The target was a DUF1450 domain-containing protein from Butyricicoccus.

Target sequence: MHKVAVKFCGGCNPGYDRGAAYQKIREAVADRAQISLPAEGESYDALLIIRGCTGCPYLYEEIDANERILCVKQDDIPEVIEKIRNL

Starting nanobody, numbered sequentially along the chain: EVQLVESGGGLVQPGGSLRLSCTASGMIRHIDEMGWYRQAPGNQRELAATIDYDGRTRYADSVKGRFTISRDKNTVYLQMNSLKPEDTAVYYCHLFALVRDGDFEEYWGQGTQVTVSS

Structure prediction before any mutation:
């Protein structure tokens, strides 16, 4: 089971449901990865950033993760799932 | 069920101030983001201000320096100073929160009217 942290940024695109994206990703990778909110002092295989606005600049570098995976639109979801499954 | 209760809107003269508040209630496990969006007649709903769990704020360029968002637990506030007629809109409270194990949901208030007019 890989450890994946999740962060959400920007809700200014009402046509892109960040919660639905998270749920779809989490369910699709549940056999290989556990996705959770970041906890202080934890290290992660990846940080999933679900970004609702193109103007959200944050990469959350304070979170210790081996790589960052961005989801910025609905069409990104299949690629995000594949990246998490191949960690 | 999650509910958002908005207050603080009204009619104010140009240059005046209003303070909006919105309290989220219900079975909420983690508030990720709260904020205010606004919609003027004939326009799309647009961001006014947001504040996330870490205290990071974002503002529309048109309100920077005049509006201040803050949060105390489940209540978000929008202090609106130096109001202009262009700020006239319905202001909607927005919540992005974990309400069940593993699920994040977005919620919207019913809206509160802000009118800036002589």
């Amino acid at each position: 089971m890989h450890k994946v942290a999740v962060k959400f940024c920007g809700g200014c695109n009402p046509g892109y449901d960040r919660g639905a994206a998270y749920q779809k990703i989490r369910e699709a990778v549940a056999d290989r990865a556990q996705i959770s909110l970041p906890a202080e002092g934890e290290s992660y295989d990846a940080l999933l950033i679900i970004r609702g606005c193109t103007g959200c600049p944050y990469l959350y570098e304070e979170i210790d993760a081996n790589e960052r995976i961005l989801c910025v639109k609905q069409d990104d979801i299949p690629e995000v799932i594949e990246k998490i499954r191949n960690l | 069920e999650v509910q958002l209760v908005e207050s603080g809107g009204g009619l104010v003269q140009p240059g005046g101030s209003l303070r909006l508040s919105c309290t989220a209630s219900g079975m909420i496990r983690h508030i990720d983001e709260m904020g205010w969006y606004r919609q003027a007649p004939g326009n799309q709903r647009e961001l006014a201000a947001t504040i996330d769990y870490d205290g990071r704020t974002r503002y529309a360029d048109s309100v920077k320096g005049r509006f201040t968002i803050s949060r105390d637990k489940n209540t978000v506030y929008l202090q609106m100073n130096s109001l202009k007629p262009e700020d006239t809109a319905v202001y909607y409270c927005h919540l992005f929160a974990l309400v069940r194990d593993g699920d994040f949901e977005e919620y919207w208030g019913q809206g509160t009217q802000v009118t800036v007019s002589s």

All structures and binding effects described here were predicted by computation, and none is an experimental observation.

The first candidate changed H to D at position 30, in CDR1, and its predicted effect against the starting design was strongly negative. H30 had rested against target L37, whereas the variant had no reliable bound pose. A small, charged side chain was probably a poor partner for leucine. The starting design remained the reference, the best design so far.

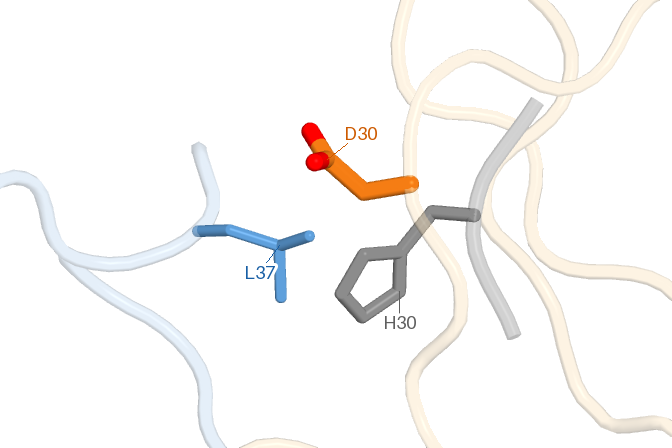
H to D at binder position 30 near target L37, with the old side chain in gray, the new one in orange and target residues in blue. Only one of the repeated predictions is pictured each time, with dashes for its possible hydrogen bonds; the discussion ignores those that don't recur across predictions.

Substituting T to V at position 57, in CDR2, left predicted binding essentially unchanged. Both residues only grazed target Y58. They are similar in size and shape, and the threonine hydroxyl apparently contributed little. The reference stayed as it was.

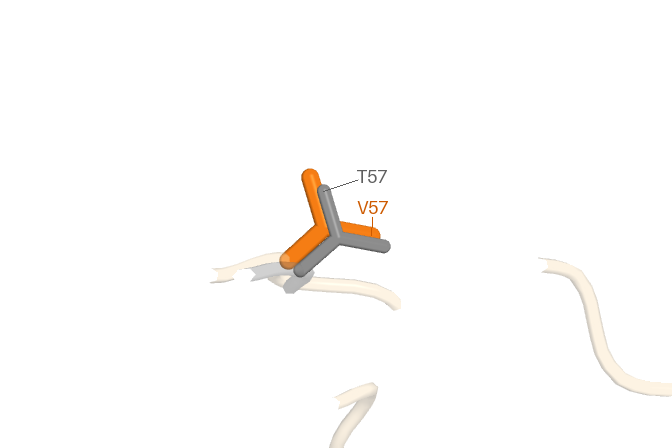
T to V at binder position 57, with no target residue close enough to be drawn.

In CDR3, F to V at position 104 was predicted to weaken binding. The phenylalanine had packed against target F8, Y22 and L37, and with valine no dependable pose emerged. Valine is also hydrophobic, but it was probably too short to span this patch. F104 was retained.

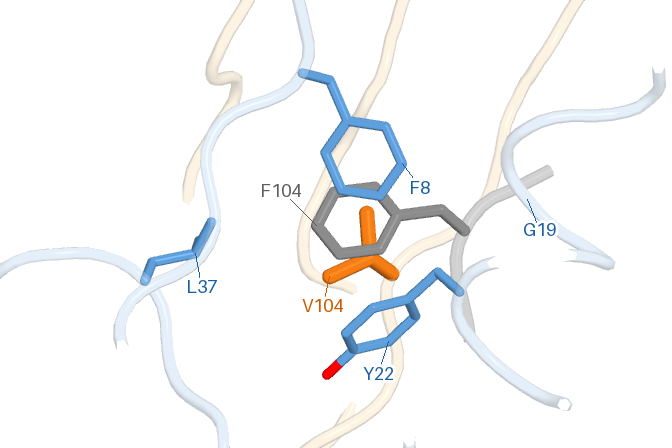
F to V at binder position 104, with target F8, G19, Y22 and L37.

The next candidate combined D to E at position 32, in CDR1, with T to V at position 57. The predicted effect was positive. D32 had simply packed against target F8. E32, longer by one methylene, kept that contact and added a salt bridge to target K7 and a hydrogen bond to the F8 backbone. V57 still only brushed target Y58, while binder R58 gained a hydrogen bond to the backbone of target T54. Since the valine alone had been neutral, the reach of glutamate was the likelier explanation. Both substitutions entered the new reference.

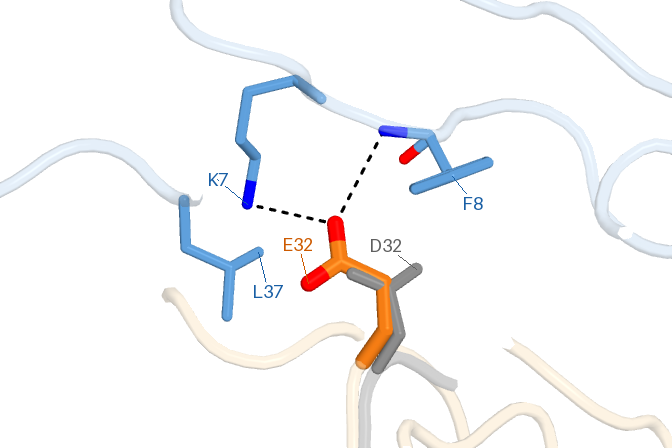
D to E at binder position 32, with target K7, F8 and L37.

F to D at position 104 was predicted to weaken binding severely. In the reference the ring lay against target F8 and Y22, but the variant could not be placed with confidence. Aspartate presumably both removed the packing surface and brought a charge into a nonpolar setting. The candidate was discarded.

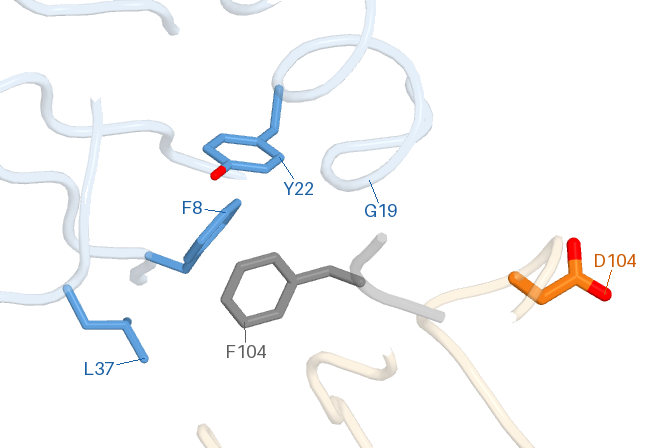
F to D at binder position 104, overlaid on the earlier design's pose, with target F8, G19, Y22 and L37.

Changing D to E at position 101, in CDR3, was predicted to strengthen binding. The aspartate had made no persistent contact, whereas glutamate formed a salt bridge with R26 on the target's helix. Binder E106 also gained a salt bridge to target R18 and no longer lay near the like charge of target D17, although binder R58 lost its bond to target T54. The longer side chain may have helped CDR3 settle against the basic residues of the helix. This candidate became the reference.

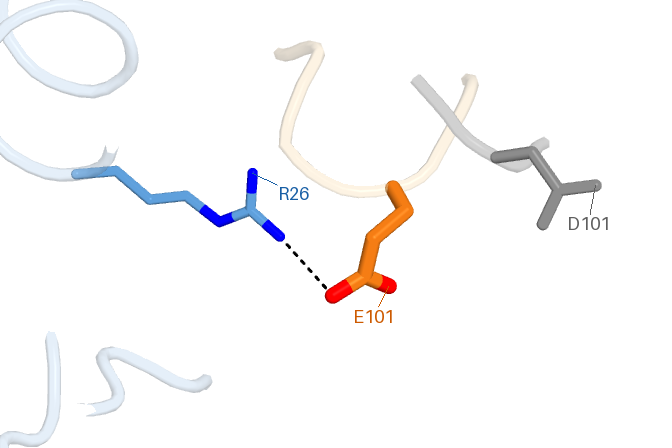
D to E at binder position 101, with target R26.

Two CDR2 substitutions came together, D to E at position 52 and R to M at position 56, and their predicted effect was negative. D52 had scarcely touched target Y60, while E52 packed against it, hydrogen-bonded to it and formed a salt bridge with target K7. M56 preserved the arginine's packing on target Y58 and Y60 but could not replace its salt bridge to target E62. Binder D54 now lay near that same acid, and binder Y37 and E106 lost contact with target C12. These losses apparently outweighed the gains, though the two substitutions could not be judged separately. Neither was kept.

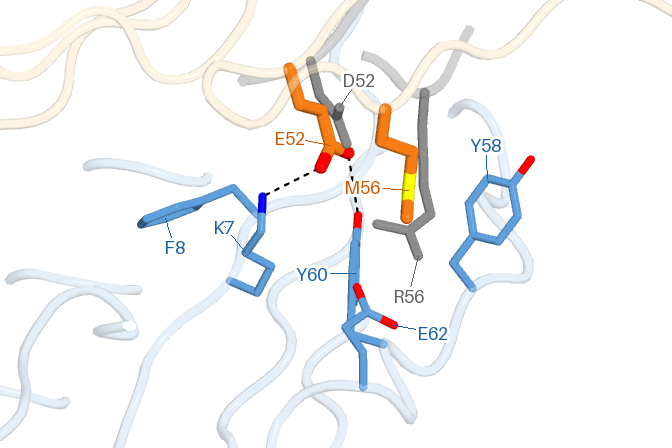
R to M at binder position 56 and D to E at position 52, with target K7, F8, Y58, Y60 and E62.

R to H at position 56, paired with F to M at position 104, was predicted to weaken binding. Histidine still lay against target Y58 and Y60, and methionine against target F8 and Y22, so the packing partners were unchanged. The charge pairing suffered, however. The salt bridge from position 56 to target E62 disappeared, as did those from binder E101 to target R26 and binder E106 to target R18. Binder D54 and E106 lay near the target acids E62 and D17, respectively. Poorer electrostatics was a plausible cause, but it could not be assigned to one substitution. The reference stood.

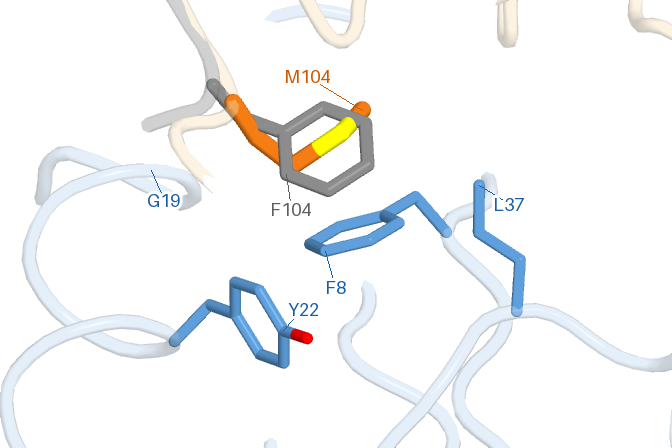
F to M at binder position 104, with target F8, G19, Y22 and L37.

With E to Y at position 32, the predicted effect was neutral. Tyrosine gave up the salt bridge to target K7, but it kept the hydrogen bond to the F8 backbone and packed against target K7, F8 and L37. Binder Y53 gained a hydrogen bond to K7, while binder E106 and W108 lost their packing on target C12. Broader packing seemed able to compensate for the ion pair, suggesting that reach mattered here more than charge itself. E32 stayed in the reference.

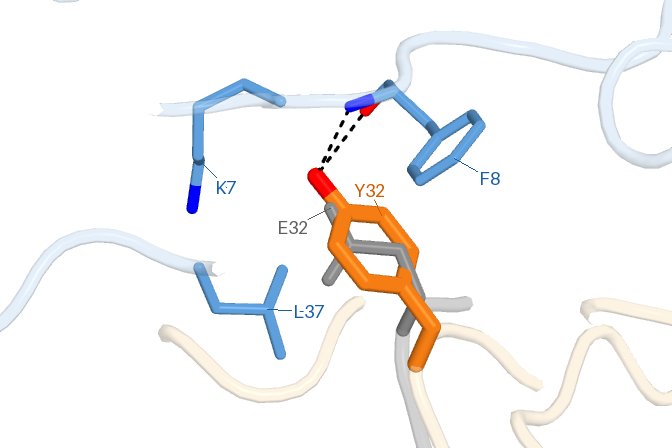
E to Y at binder position 32, with target K7, F8 and L37.

A candidate carrying R to M at position 56 and F to Y at position 104 had a strongly negative predicted effect. M56 packed only on target Y58, losing the arginine's contacts with Y60 and E62. Y104 met target F8 and Y22 as phenylalanine had. Binder Y53 gained contacts with target K7, but binder E32 lost its salt bridge there. Binder E106 lost target R18 and C12 and lay near target D17. The missing arginine, the added hydroxyl or both could have disturbed the fit, and neither substitution was carried forward.

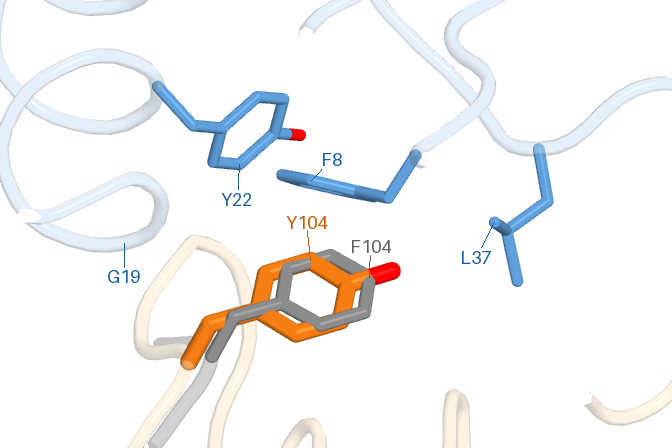
F to Y at binder position 104, with target F8, G19, Y22 and L37.

H to W at position 30 was predicted to weaken binding. Tryptophan packed against target L37 just as histidine had, finding no additional partner. Elsewhere, binder E106 lost its salt bridge to target R18, and binder D54 lay close to target E62. The bulkier ring may have shifted the binder slightly, since the local contact did not explain the result. H30 was kept.

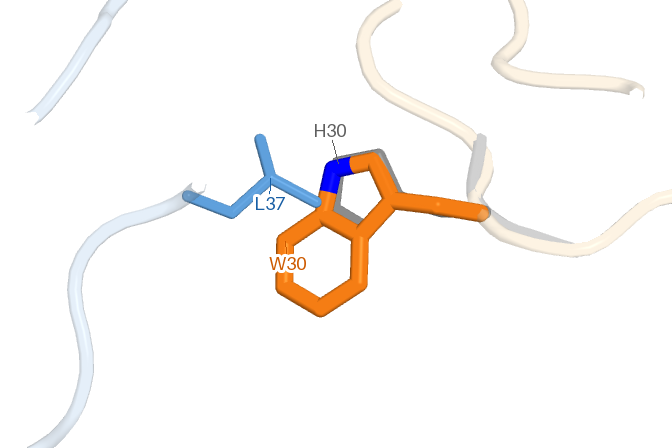
H to W at binder position 30, with target L37.

For D to Y at position 54, in CDR2, the predicted effect was strongly negative. The aspartate had formed a salt bridge with target K7, and the variant yielded no trustworthy pose. Unlike position 32, this site did not accept tyrosine in place of an acid, perhaps because it needed the charge or lacked room for a ring. The reference was unchanged.

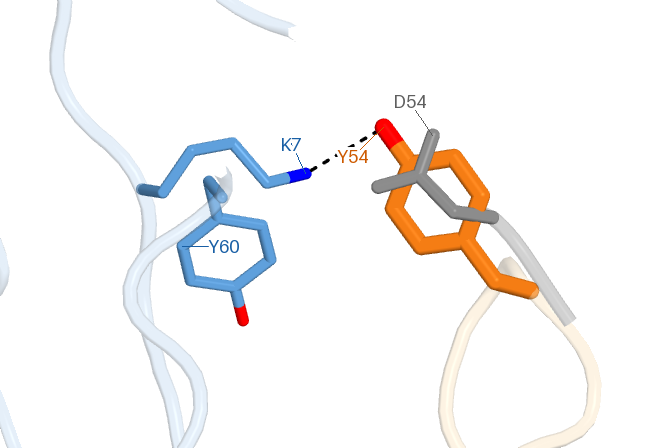
D to Y at binder position 54, with target K7 and Y60.

Returning E to D at position 32 was predicted to weaken binding. Aspartate still packed on target F8 but lost both the salt bridge to K7 and the hydrogen bond to the F8 backbone. With the charge conserved and V57 still present, this comparison isolated the value of the extra methylene. Glutamate remained.

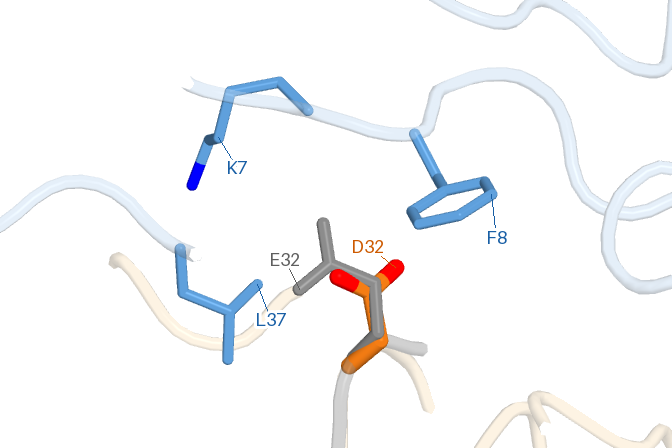
E to D at binder position 32, with target K7, F8 and L37.

E to S at position 33, in CDR1, together with G to D at position 102, in CDR3, was predicted to weaken binding greatly. E33 had formed a salt bridge with target R18, and G102 had lightly touched target Y22, Q23 and R26. No credible pose was found for the variant. Serine could not supply the charge, and aspartate may have crowded the helix or restricted the loop, but their separate effects were unknown. Both were dropped.

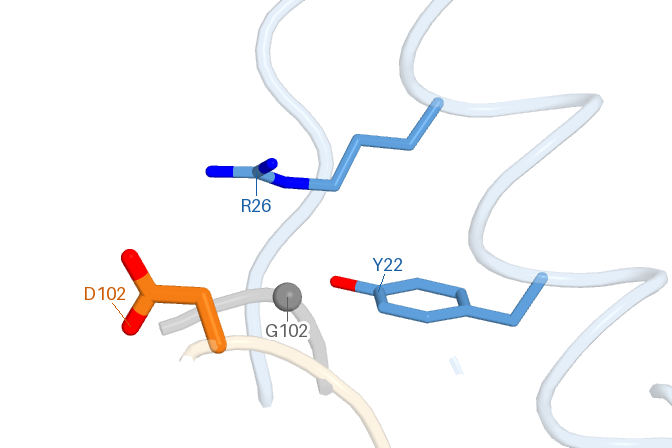
G to D at binder position 102, overlaid on the earlier design's pose, with target Y22 and R26.

F to G at position 96, in CDR3, had a positive predicted effect. The phenylalanine had packed against target F8, R18 and G19, and glycine made no lasting contact. Binder F104, however, left target Y22 and now packed against those same three residues. Binder E33 gained a hydrogen bond to the backbone of target G10, and binder Y37 moved its backbone bond from target C12 to G11. Removing one ring may have let the other take its place and allowed a closer fit to the glycine-rich loop. Although binder E101 lost its salt bridge to target R26 and binder D54 lay near target E62, this candidate became the reference.

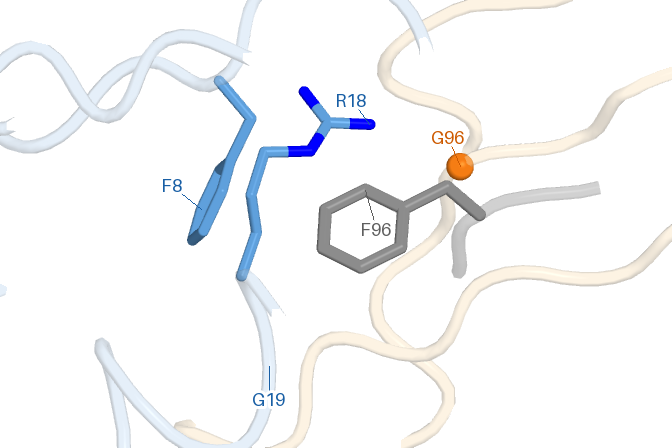
F to G at binder position 96, with target F8, R18 and G19.

The substitution D to N at position 52 was predicted to weaken binding sharply. D52 had only skimmed target Y58 and Y60, and asparagine actually added a hydrogen bond to Y60. Yet binder D54 lost its salt bridge to target K7, and binder R58 its packing on target P57. Since the two residues are nearly the same shape, the carboxylate probably had an indirect role, such as organizing CDR2. D52 was retained.

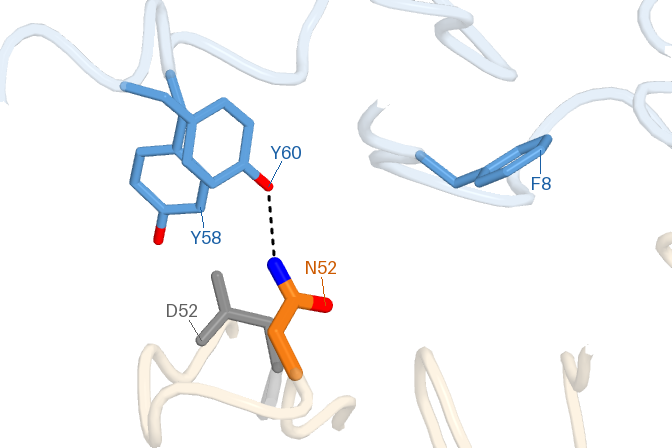
D to N at binder position 52, with target F8, Y58 and Y60.

With D to L at position 52, the predicted effect was strongly negative. Leucine packed against target Y58, and the backbone of binder G102 gained a hydrogen bond to target R26, but the salt bridge from binder D54 to target K7 again broke. Both neutral replacements had lost this bridge, whereas the earlier candidate with glutamate had not, which suggested that a negative charge at position 52 supported it. The reference was kept.

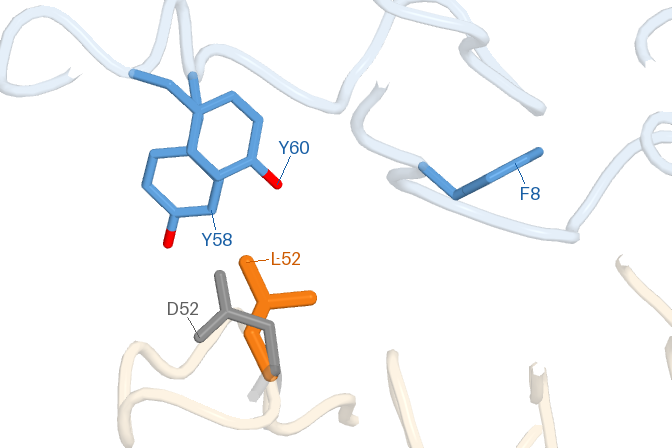
D to L at binder position 52, with target F8, Y58 and Y60.

The best design overall carried D to E at position 32, T to V at position 57, F to G at position 96 and D to E at position 101. It had a confidently modelled interface and was predicted to bind much more strongly than the starting nanobody.

Final sequence: EVQLVESGGGLVQPGGSLRLSCTASGMIRHIEEMGWYRQAPGNQRELAATIDYDGRVRYADSVKGRFTISRDKNTVYLQMNSLKPEDTAVYYCHLGALVREGDFEEYWGQGTQVTVSS

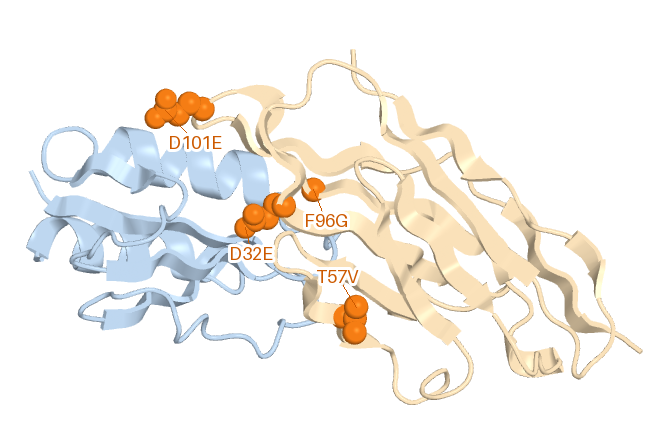
The whole final complex, with the target in pale blue, the binder in pale orange and side chains that differ from the start as orange spheres.

The predictions favored a binder that surrounded target F8 with packing contacts and met the nearby basic residues with acids. Target K7 paired with binder E32 and D54, apparently supported by D52, and target R18 with binder E33 and E106. Position 32 needed enough length to reach the F8 backbone, with tyrosine serving about as well as glutamate. Glutamate was also preferred at position 101, although its salt bridge did not persist. On the target's other flank, binder R56 both packed on Y58 and Y60 and paired with E62, and every candidate that replaced it fared worse, though always alongside another substitution.

For packing, the predictions favored phenylalanine at position 104, glycine rather than a second ring at position 96, and histidine at position 30 against target L37. Binder E33, Y37 and W108 met the target loop from C9 to C12. The changes to avoid were a short or acidic side chain at position 104, an acid or a bulkier ring at position 30, and loss of the negative charge at position 52 or 54, even where the replacement made a new contact of its own.